Computed redesign of a three-contact-helix minibinder against a DUF1697 domain

The most distinctive residue of the site studied here is a lysine on a target helix, which two glutamates of the starting binder face at once. Around it lie a glycine-rich loop, a strand edge with exposed backbone, and several further basic residues. The target is a DUF1697 domain-containing protein from Oricola, and the binder is a minibinder of 69 residues. Structures and outcomes alike are a prediction model's reading of the interface, not laboratory results.

Target sequence: MTVWIALLRGINVGGKHIVPMKRLRELLEGAGFSDVRTYIQSGNCVFVAPSKDRGSVAATVSGLIEGEFGFRPSTFVLSPQELQAALDANPFPADEPKAVHLHFLDGPPKKADLDGLREIAQPGEDCALVGEVLYLYLPHGAGRSPLAQKLGQFVKADMTARNIGSVRKIAELAADAPGA
Starting binder sequence: MTIEELQEETGLDFEEFKPEIAELLSEEEFVQSLEMFLADLEEPPTNEDLEELEEEVEFILAEARRERQ

Backbone model:
Amino acid sequence: MTVWIALLRGINVGGKHIVPMKRLRELLEGAGFSDVRTYIQSGNCVFVAPSKDRGSVAATVSGLIEGEFGFRPSTFVLSPQELQAALDANPFPADEPKAVHLHFLDGPPKKADLDGLREIAQPGEDCALVGEVLYLYLPHGAGRSPLAQKLGQFVKADMTARNIGSVRKIAELAADAPGA
Amino acid sequence: MTIEELQEETGLDFEEFKPEIAELLSEEEFVQSLEMFLADLEEPPTNEDLEELEEEVEFILAEARRERQ
């Protein structure tokens, strides 16, 4: 039995791709996952599964959602150790959690032009790619940030983003899981 | 409900988000994205509730931003 984190891309946005978290927990439990927990409505799941194969876990989770809700979200599966490593690798000040945004990639990006991304940054903004996690440092918020708005022109990968506050809370859930 | 009503009910200041909301989503779509979260809020919301609401808002906008890229 292995503890996993699953992050879902693009659910519960704009009245589309509706996945109620209570129903999601029930689906995962019905598929043989145990100790299923979610954090907020963004599709941050922690559970215990029989498989040690992340690809099998991702396929099972996305397949259950497809069967119940009619769409198949990109599903990013991490171990508790990988999530903690992402927190530990953050190169930016994080005393304000909304200043740091972690983007979890589904693999090596097809394009990663970080120099180009830094050239459009506003003063004080920065970015870093460490392994398969892209960090944006946005001390003035994401709303008018060229880094946040144009990221997809410079880094080509499937990805989903959480601020570091959310990631810390998900990591706490994973650390409290049985057998963690 | 409107963003103004949401602001009154929660106490979260949406002014920093309004320009991006207007660019990425309709007001109705933005509020719809929060309906399930809002259904579970305490009245009045705790400080932890407000932190979580802000994290939801940031997620919603990040995903909407990506759809347009």
């Amino acid at each position: 039995m292995t503890v996993w984190i699953a992050l879902l891309r693009g659910i519960n946005v704009g009245g589309k791709h509706i996945v109620p978290m209570k129903r999601l927990r029930e689906l995962l439990e019905g598929a043989g996952f145990s100790d299923v927990r979610t954090y907020i409505q963004s599709g941050n799941c922690v559970f215990v599964a029989p498989s040690k194969d992340r690809g099998s876990v991702a396929a099972t989770v996305s397949g259950l959602i497809e069967g119940e809700f009619g769409f198949r979200p990109s599903t990013f599966v991490l171990s508790p150790q990988e999530l903690q490593a992402a927190l530990d690798a953050n190169p930016f000040p994080a005393d304000e959690p909304k200043a740091v945004h972690l983007h979890f990639l589904d693999g090596p990006p097809k394009k990663a032009d970080l120099d180009g991304l830094r050239e459009i940054a506003q003063p004080g903004e920065d970015c870093a790619l460490v392994g398969e996690v892209l960090y944006l440092y946005l001390p003035h918020g994401a709303g008018r940030s060229p880094l946040a708005q144009k990221l997809g022109q410079f880094v080509k990968a499937d990805m989903t983003a959480r601020n570091i506050g959310s990631v810390r809370k998900i990591a706490e859930l994973a650390a409290d899981a049985p057998g963690a | 409900m409107t963003i103004e009503e949401l602001q009154e009910e929660t106490g979260l200041d949406f002014e920093e988000f309004k320009p991006e909301i207007a660019e990425l989503l309709s007001e109705e779509e933005f509020v719809q994205s929060l309906e399930m979260f809002l259904a579970d809020l305490e009245e009045p919301p705790t400080n932890e509730d407000l932190e979580e609401l802000e994290e939801e808002v940031e997620f919603i906008l990040a995903e909407a931003r990506r759809e347009r890229q």

The lysine is K98 of the target, paired in the starting model with binder residues E16 and E54. Binder helix 4 supplies most of the remaining contacts, from E51 to R66, while helices 2 and 3 reach the target's G143 and its loop around G14. Each candidate below was compared with the working design, meaning the best design so far.

The first candidate was E58Q/F59Y, on helix 4. Carrying both edits, the complex with the target was predicted to be more stable than the starting design, and it became the working design. E58 had hydrogen-bonded to target N163; Q58 kept that bond and added one to the backbone of K98. F59 had lain against S42 and R162; Y59 also touched V13 and hydrogen-bonded to the backbone of G10 and I11. The added contacts are in line with the gain, but do not show which edit produced it.

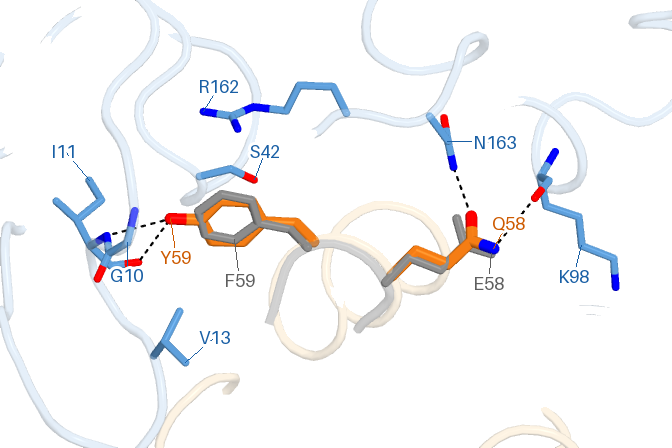
Close-up of E58Q and F59Y, with old side chains gray, new ones orange and target residues blue, including K98, N163, G10, I11 and R162. Here and below, any dashes link polar atoms that lie close in one sampled model; the text goes by what most predictions agree on, which may be fewer bonds.

The next candidate was E54Y/E56D. Next to the working design, this variant was predicted to bind the target worse, and it was set aside. Y54 still touched K98 but gave up the salt bridge. D56 kept I40 and the hydrogen bond to S42, yet lost the one to the backbone of Q41. Aspartate is shorter than glutamate, so lost reach at 56 is a plausible cause, though the tyrosine came with it.

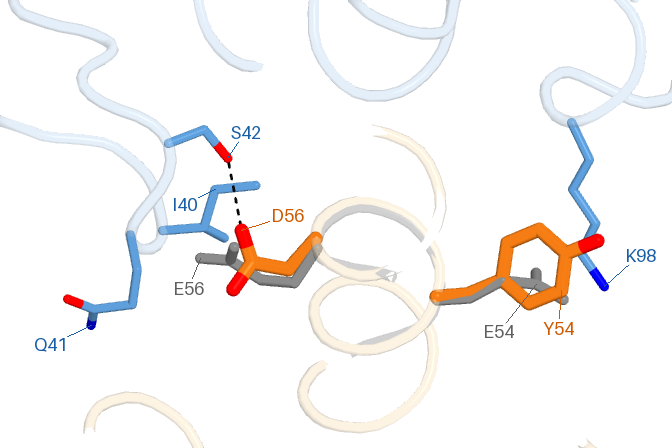
Close-up of E54Y and E56D near target residues K98, I40, Q41 and S42.

The edit Q7E followed, on helix 1. With Q7E as the mutant and the working design as the reference, the predicted verdict was better, and the edit was carried forward. Neither side chain had a steady contact with the target. Small shifts appeared elsewhere: E23 gained a hydrogen bond to Q149, Q32 met G15, E54 lay closer along K98, and P19 left R144. None of this clearly explains the gain.

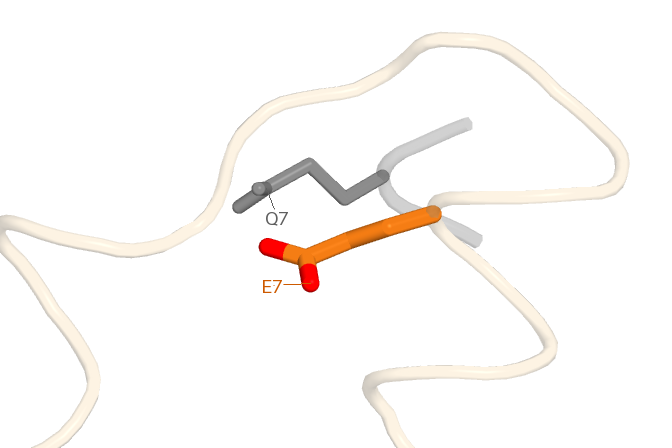
Close-up of Q7E, where no target residue is near enough to be drawn.

The candidate P19R/E55Y changed helices 2 and 4. Carrying these edits, the complex appeared less stable than the working design in the prediction, so the working design stood. R19 came up against target R144, an arginine facing an arginine. E55 had hydrogen-bonded to Y39 and S166; Y55 lost those bonds and merely touched N163, G165 and S166. Repulsion between the like charges may have contributed, but the two edits were not separated.

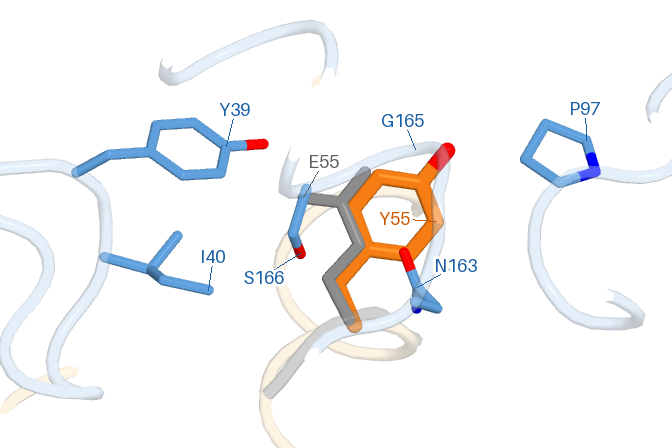
Close-up of E55Y near target residues Y39, N163, G165 and S166.

The candidate Y59Q/R66V came next. Next to the working design, it was predicted to bind the target much worse, and it was dropped. Q59 retained S42 and R162 and gained a hydrogen bond to the backbone of A161, but lost V13 and the bonds to G10 and I11. R66 had sat near the like-charged R9 and against M159; V66 touched both. Loss of the aromatic ring at 59 may have mattered, although the valine could equally have been responsible.

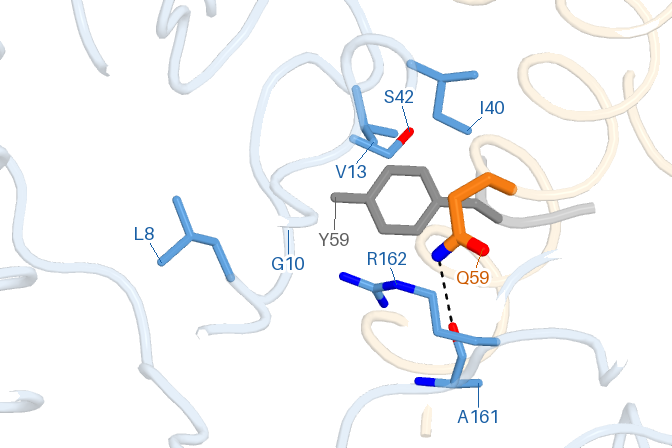
Close-up of Y59Q near target residues G10, V13, S42, A161 and R162.

The single edit Y59F was then examined. With Y59F as the mutant and the working design as the reference, the two were predicted to be about equivalent, and the working design was retained. F59 lost the hydrogen bonds to G10 and I11 and the contact with V13, but still covered S42 and R162. This suggests that the tyrosine's hydroxyl adds little in the model so long as the ring remains.

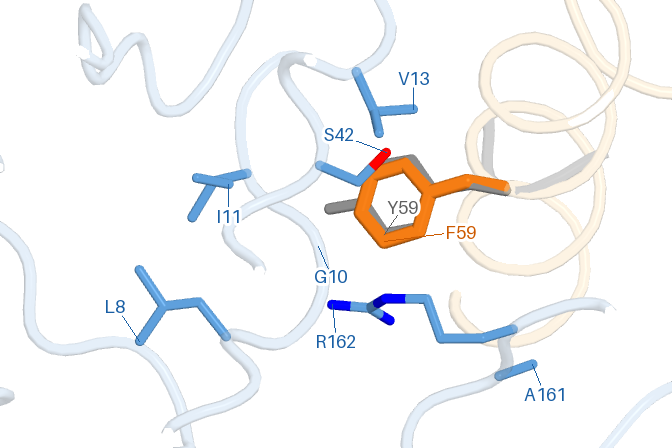
Close-up of Y59F near target residues G10, I11, V13, S42 and R162.

The candidate E55G/R65L removed one side chain and replaced another. Carrying both edits, the complex was predicted to be about as stable as the working design, which was kept. G55 lost the hydrogen bonds to Y39 and S166, leaving only marginal proximity to the target. L65 held A148 and added Q149. Either the bonds of E55 contributed little or the leucine made up for them; the pair cannot say which.

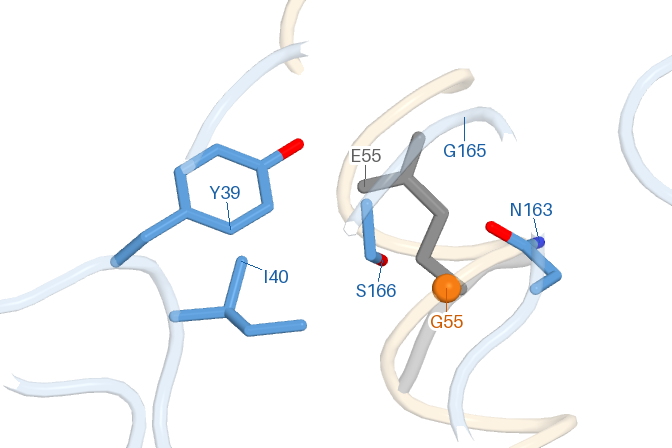
Close-up of E55G near target residues Y39, I40, N163, G165 and S166.

The candidate E56D/Q58N shortened two neighboring contact residues. Next to the working design, it was predicted to bind the target much worse, and it was not adopted. D56 still lay against I40 and Q41 but lost its hydrogen bonds to S42 and the backbone of Q41. N58 hardly reached K98 or N163, where Q58 had bonded to both. Each new side chain is one carbon shorter, and the lost reach probably accounts for at least part of the drop.

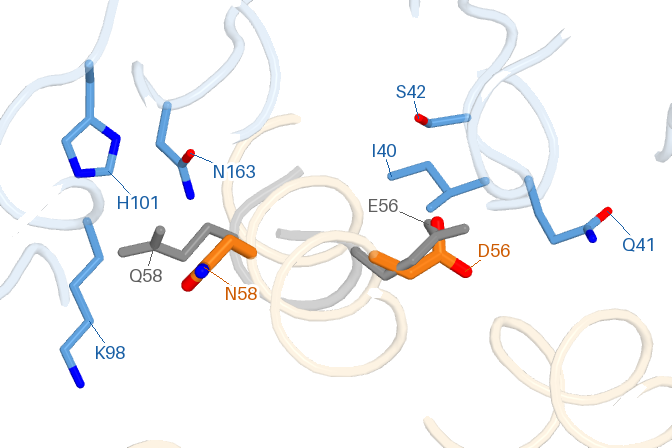
Close-up of E56D and Q58N near target residues I40, Q41, S42, K98 and N163.

The candidate I60L/R65Y altered the latter half of helix 4. With this pair as the mutant and the working design as the reference, the predicted verdict was much worse, so nothing changed. L60 made firmer contact with V13 than I60 had. Y65 kept A148 and added Q149 and G143, including a hydrogen bond to the backbone of G143. The edited positions thus gained contacts, and the result is not explained by them; elsewhere, E20 lost A142 and E23 lost its bond to Q149.

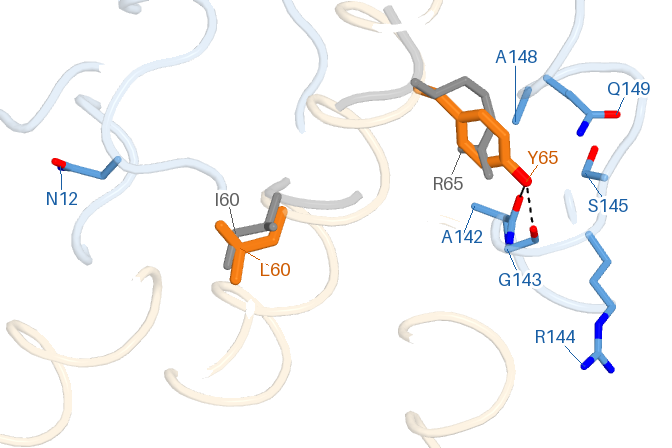
Close-up of I60L and R65Y near target residues N12, G143, A148 and Q149.

The candidate E20I/E29Y put two uncharged side chains in place of glutamates. Carrying them, the complex appeared much less stable than the working design in the prediction, and the edits were discarded. I20 lost A142 and only grazed G143, while Y29 stayed against G14 as E29 had. More notably, the salt bridge between binder E16 and target K98 disappeared. That lost charge pair may be part of the reason, though neither edit can be singled out.

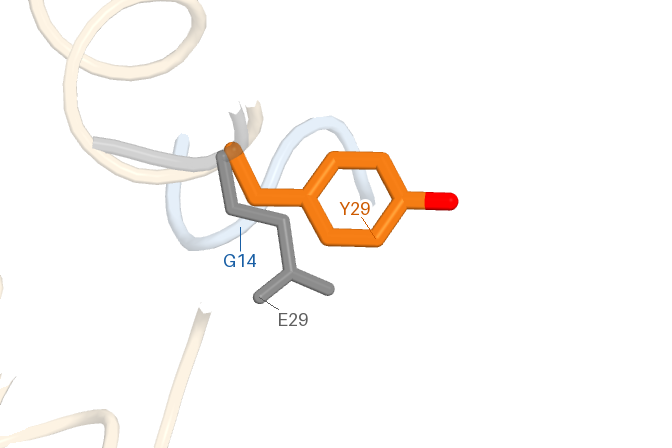
Close-up of E29Y near target residue G14.

The candidate Q58L/Y59F removed polar groups from adjacent positions. Next to the working design, it was predicted to bind the target about equally well, and the working design stayed in place. L58 gave up the hydrogen bonds to N163 and the backbone of K98 but rested against both residues. F59 lost its bonds to G10 and I11 while keeping V13, S42 and R162. Nonpolar contact from side chains of sufficient size seems to have compensated for the missing bonds.

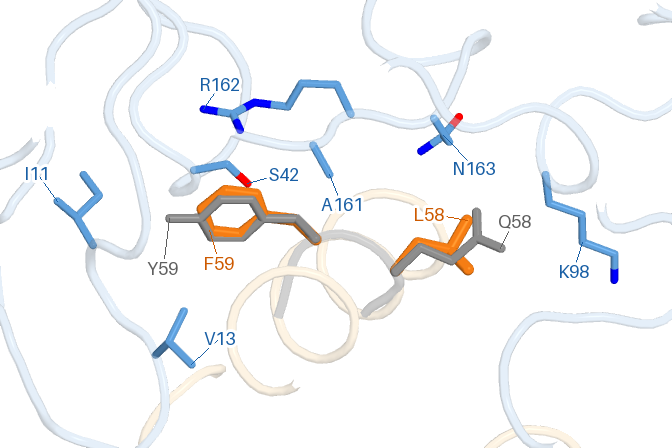
Close-up of Q58L and Y59F near target residues K98, N163, V13, S42 and R162.

The candidate E55D/R66L was considered next. With the pair as the mutant and the working design as the reference, the predicted verdict was better, and both edits were taken up. D55 kept its hydrogen bond to Y39, exchanged those to S166 for one to N163, and lost G165. L66 lay against M159 and T160, where R66 had been close to the like-charged R9. A nonpolar residue beside M159 is a reasonable source of the gain, but the aspartate's share is unknown.

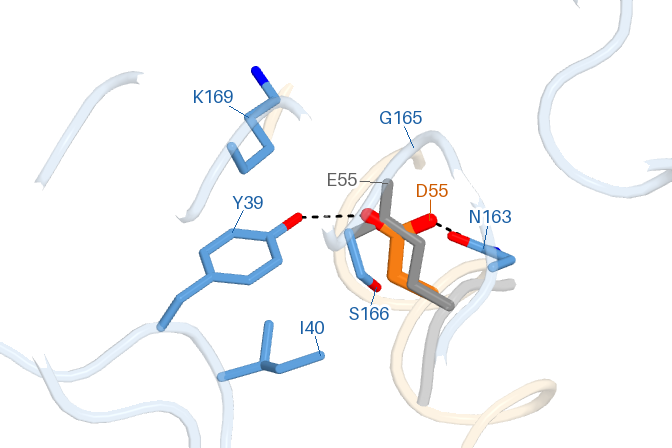
Close-up of E55D near target residues Y39, N163, G165 and S166.

The edit Q32E lay on helix 3. Carrying it, the complex was predicted to be about as stable as the working design, which was left as it was. Q32 had touched G15; E32 came only marginally near G14 and G15. These glycines offer no side-chain charge for a glutamate to pair with, which may be why the change had so little effect.

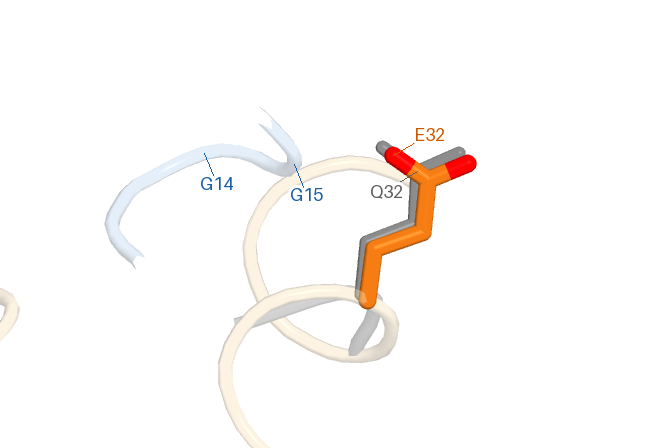
Close-up of Q32E near target residues G14 and G15.

The edit E54R reversed a charge facing K98. Next to the working design, the variant was predicted to bind the target about equally well, and it was not carried forward. E54 had formed a salt bridge with K98; R54 still lay along that lysine, now with like charges close together. A penalty might have been expected. Perhaps E16, which still paired with K98, softened it, but the contacts do not establish this.

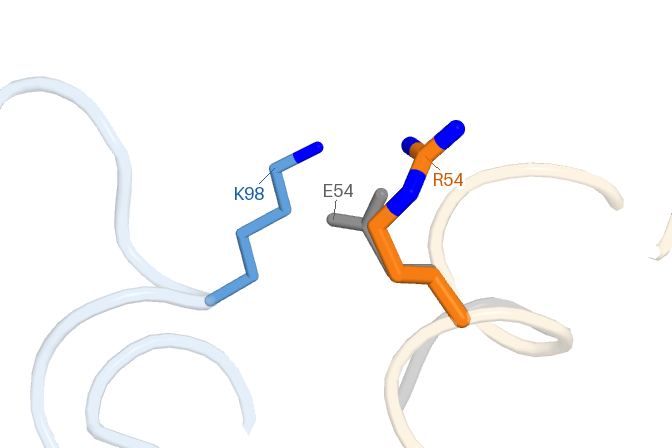
Close-up of E54R near target residue K98.

The candidate M36I/E54Q combined edits on helices 3 and 4. With it as the mutant and the working design as the reference, the two were predicted to be about equivalent, and no change was made. I36 kept P20 and Q41 but lost N12. Q54 touched K98 without a salt bridge. Isoleucine, like methionine, is nonpolar, which may explain why the surface around P20 accepted it.

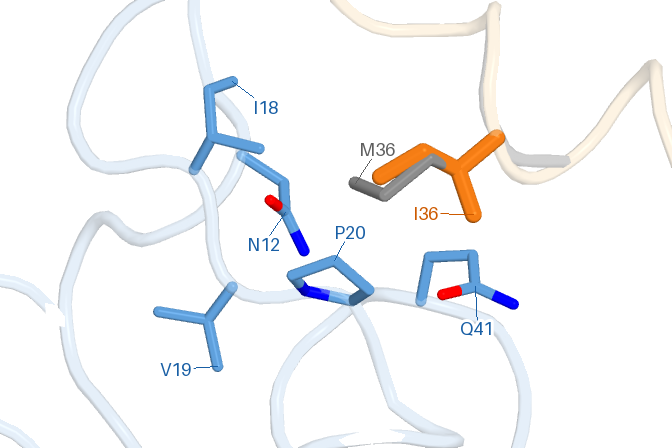
Close-up of M36I near target residues N12, I18, P20 and Q41.

The candidate E29K/L66V followed. Carrying these edits, the complex appeared much less stable than the working design in the prediction, and it was rejected. E29 had rested on G14, and L66 on M159 and T160. For the variant, the model settled on no dependable placement of the binder, so there are no new contacts to compare. Valine is smaller than leucine and may fill the space by M159 less well, but the lysine is an equally open suspect.

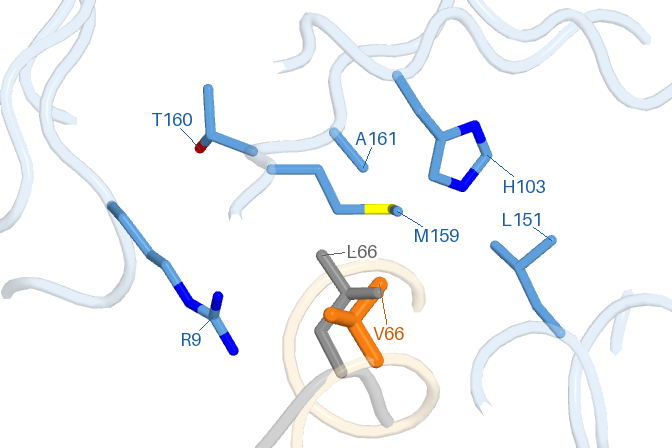
Close-up of L66V near target residues R9, M159 and T160, with the variant laid onto the earlier design's pose.

The candidate E16Q/A64M touched helices 2 and 4. Next to the working design, it was predicted to bind the target worse, and the working design was unchanged. Q16 replaced the salt bridge to K98 with a hydrogen bond. M64 settled against V13, which A64 had scarcely reached, while E63 lost its contact with T160. The weaker charge pairing at K98 may have outweighed the methionine's added contact.

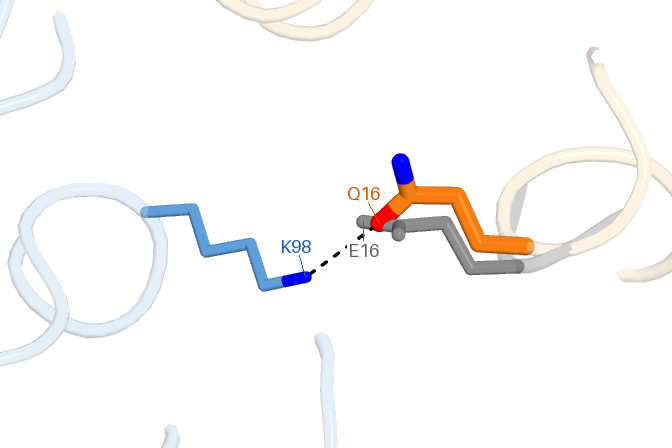
Close-up of E16Q near target residue K98.

The best design overall was therefore the one carrying E58Q/F59Y, Q7E and E55D/R66L. It was predicted to bind far better than the starting design, with a confidently modelled interface.

Final binder sequence: MTIEELEEETGLDFEEFKPEIAELLSEEEFVQSLEMFLADLEEPPTNEDLEELEDEVQYILAEARLERQ

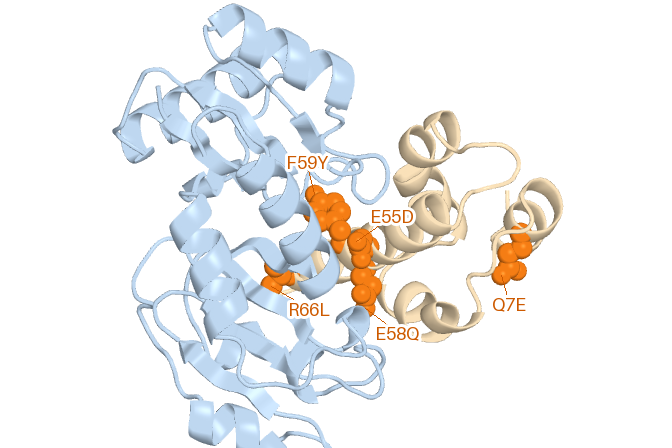
The whole final complex, with the target pale blue, the binder pale orange and the side chains that differ from the start shown as orange spheres.

Taken together, the predictions favor a binder that presses one long helix against this target and supports it with acidic residues. Position 16 is best kept as glutamate facing K98; both candidates that lost this salt bridge fell, though each carried a second edit. Position 54 is more forgiving, since arginine alone and glutamine beside M36I were both tolerated. Position 56 calls for glutamate, long enough to reach S42 and the backbone of Q41, as aspartate appeared only in weaker pairs. Position 58 needs reach more than polarity: glutamine and leucine served, while asparagine featured in a much weaker pair. Position 59 favors an aromatic ring over S42 and R162, with or without a hydroxyl.

Beside M159, position 66 favors leucine; valine appeared twice, each time in a much weaker pair. Position 55 tolerates variety, with aspartate in the best design. Near P20, position 36 accepts either methionine or isoleucine. An arginine at 19, facing R144, and a tyrosine at 65 are best avoided, though neither was tested alone. The benefit of Q7E remains unexplained, a reminder that contacts do not account for every predicted gain.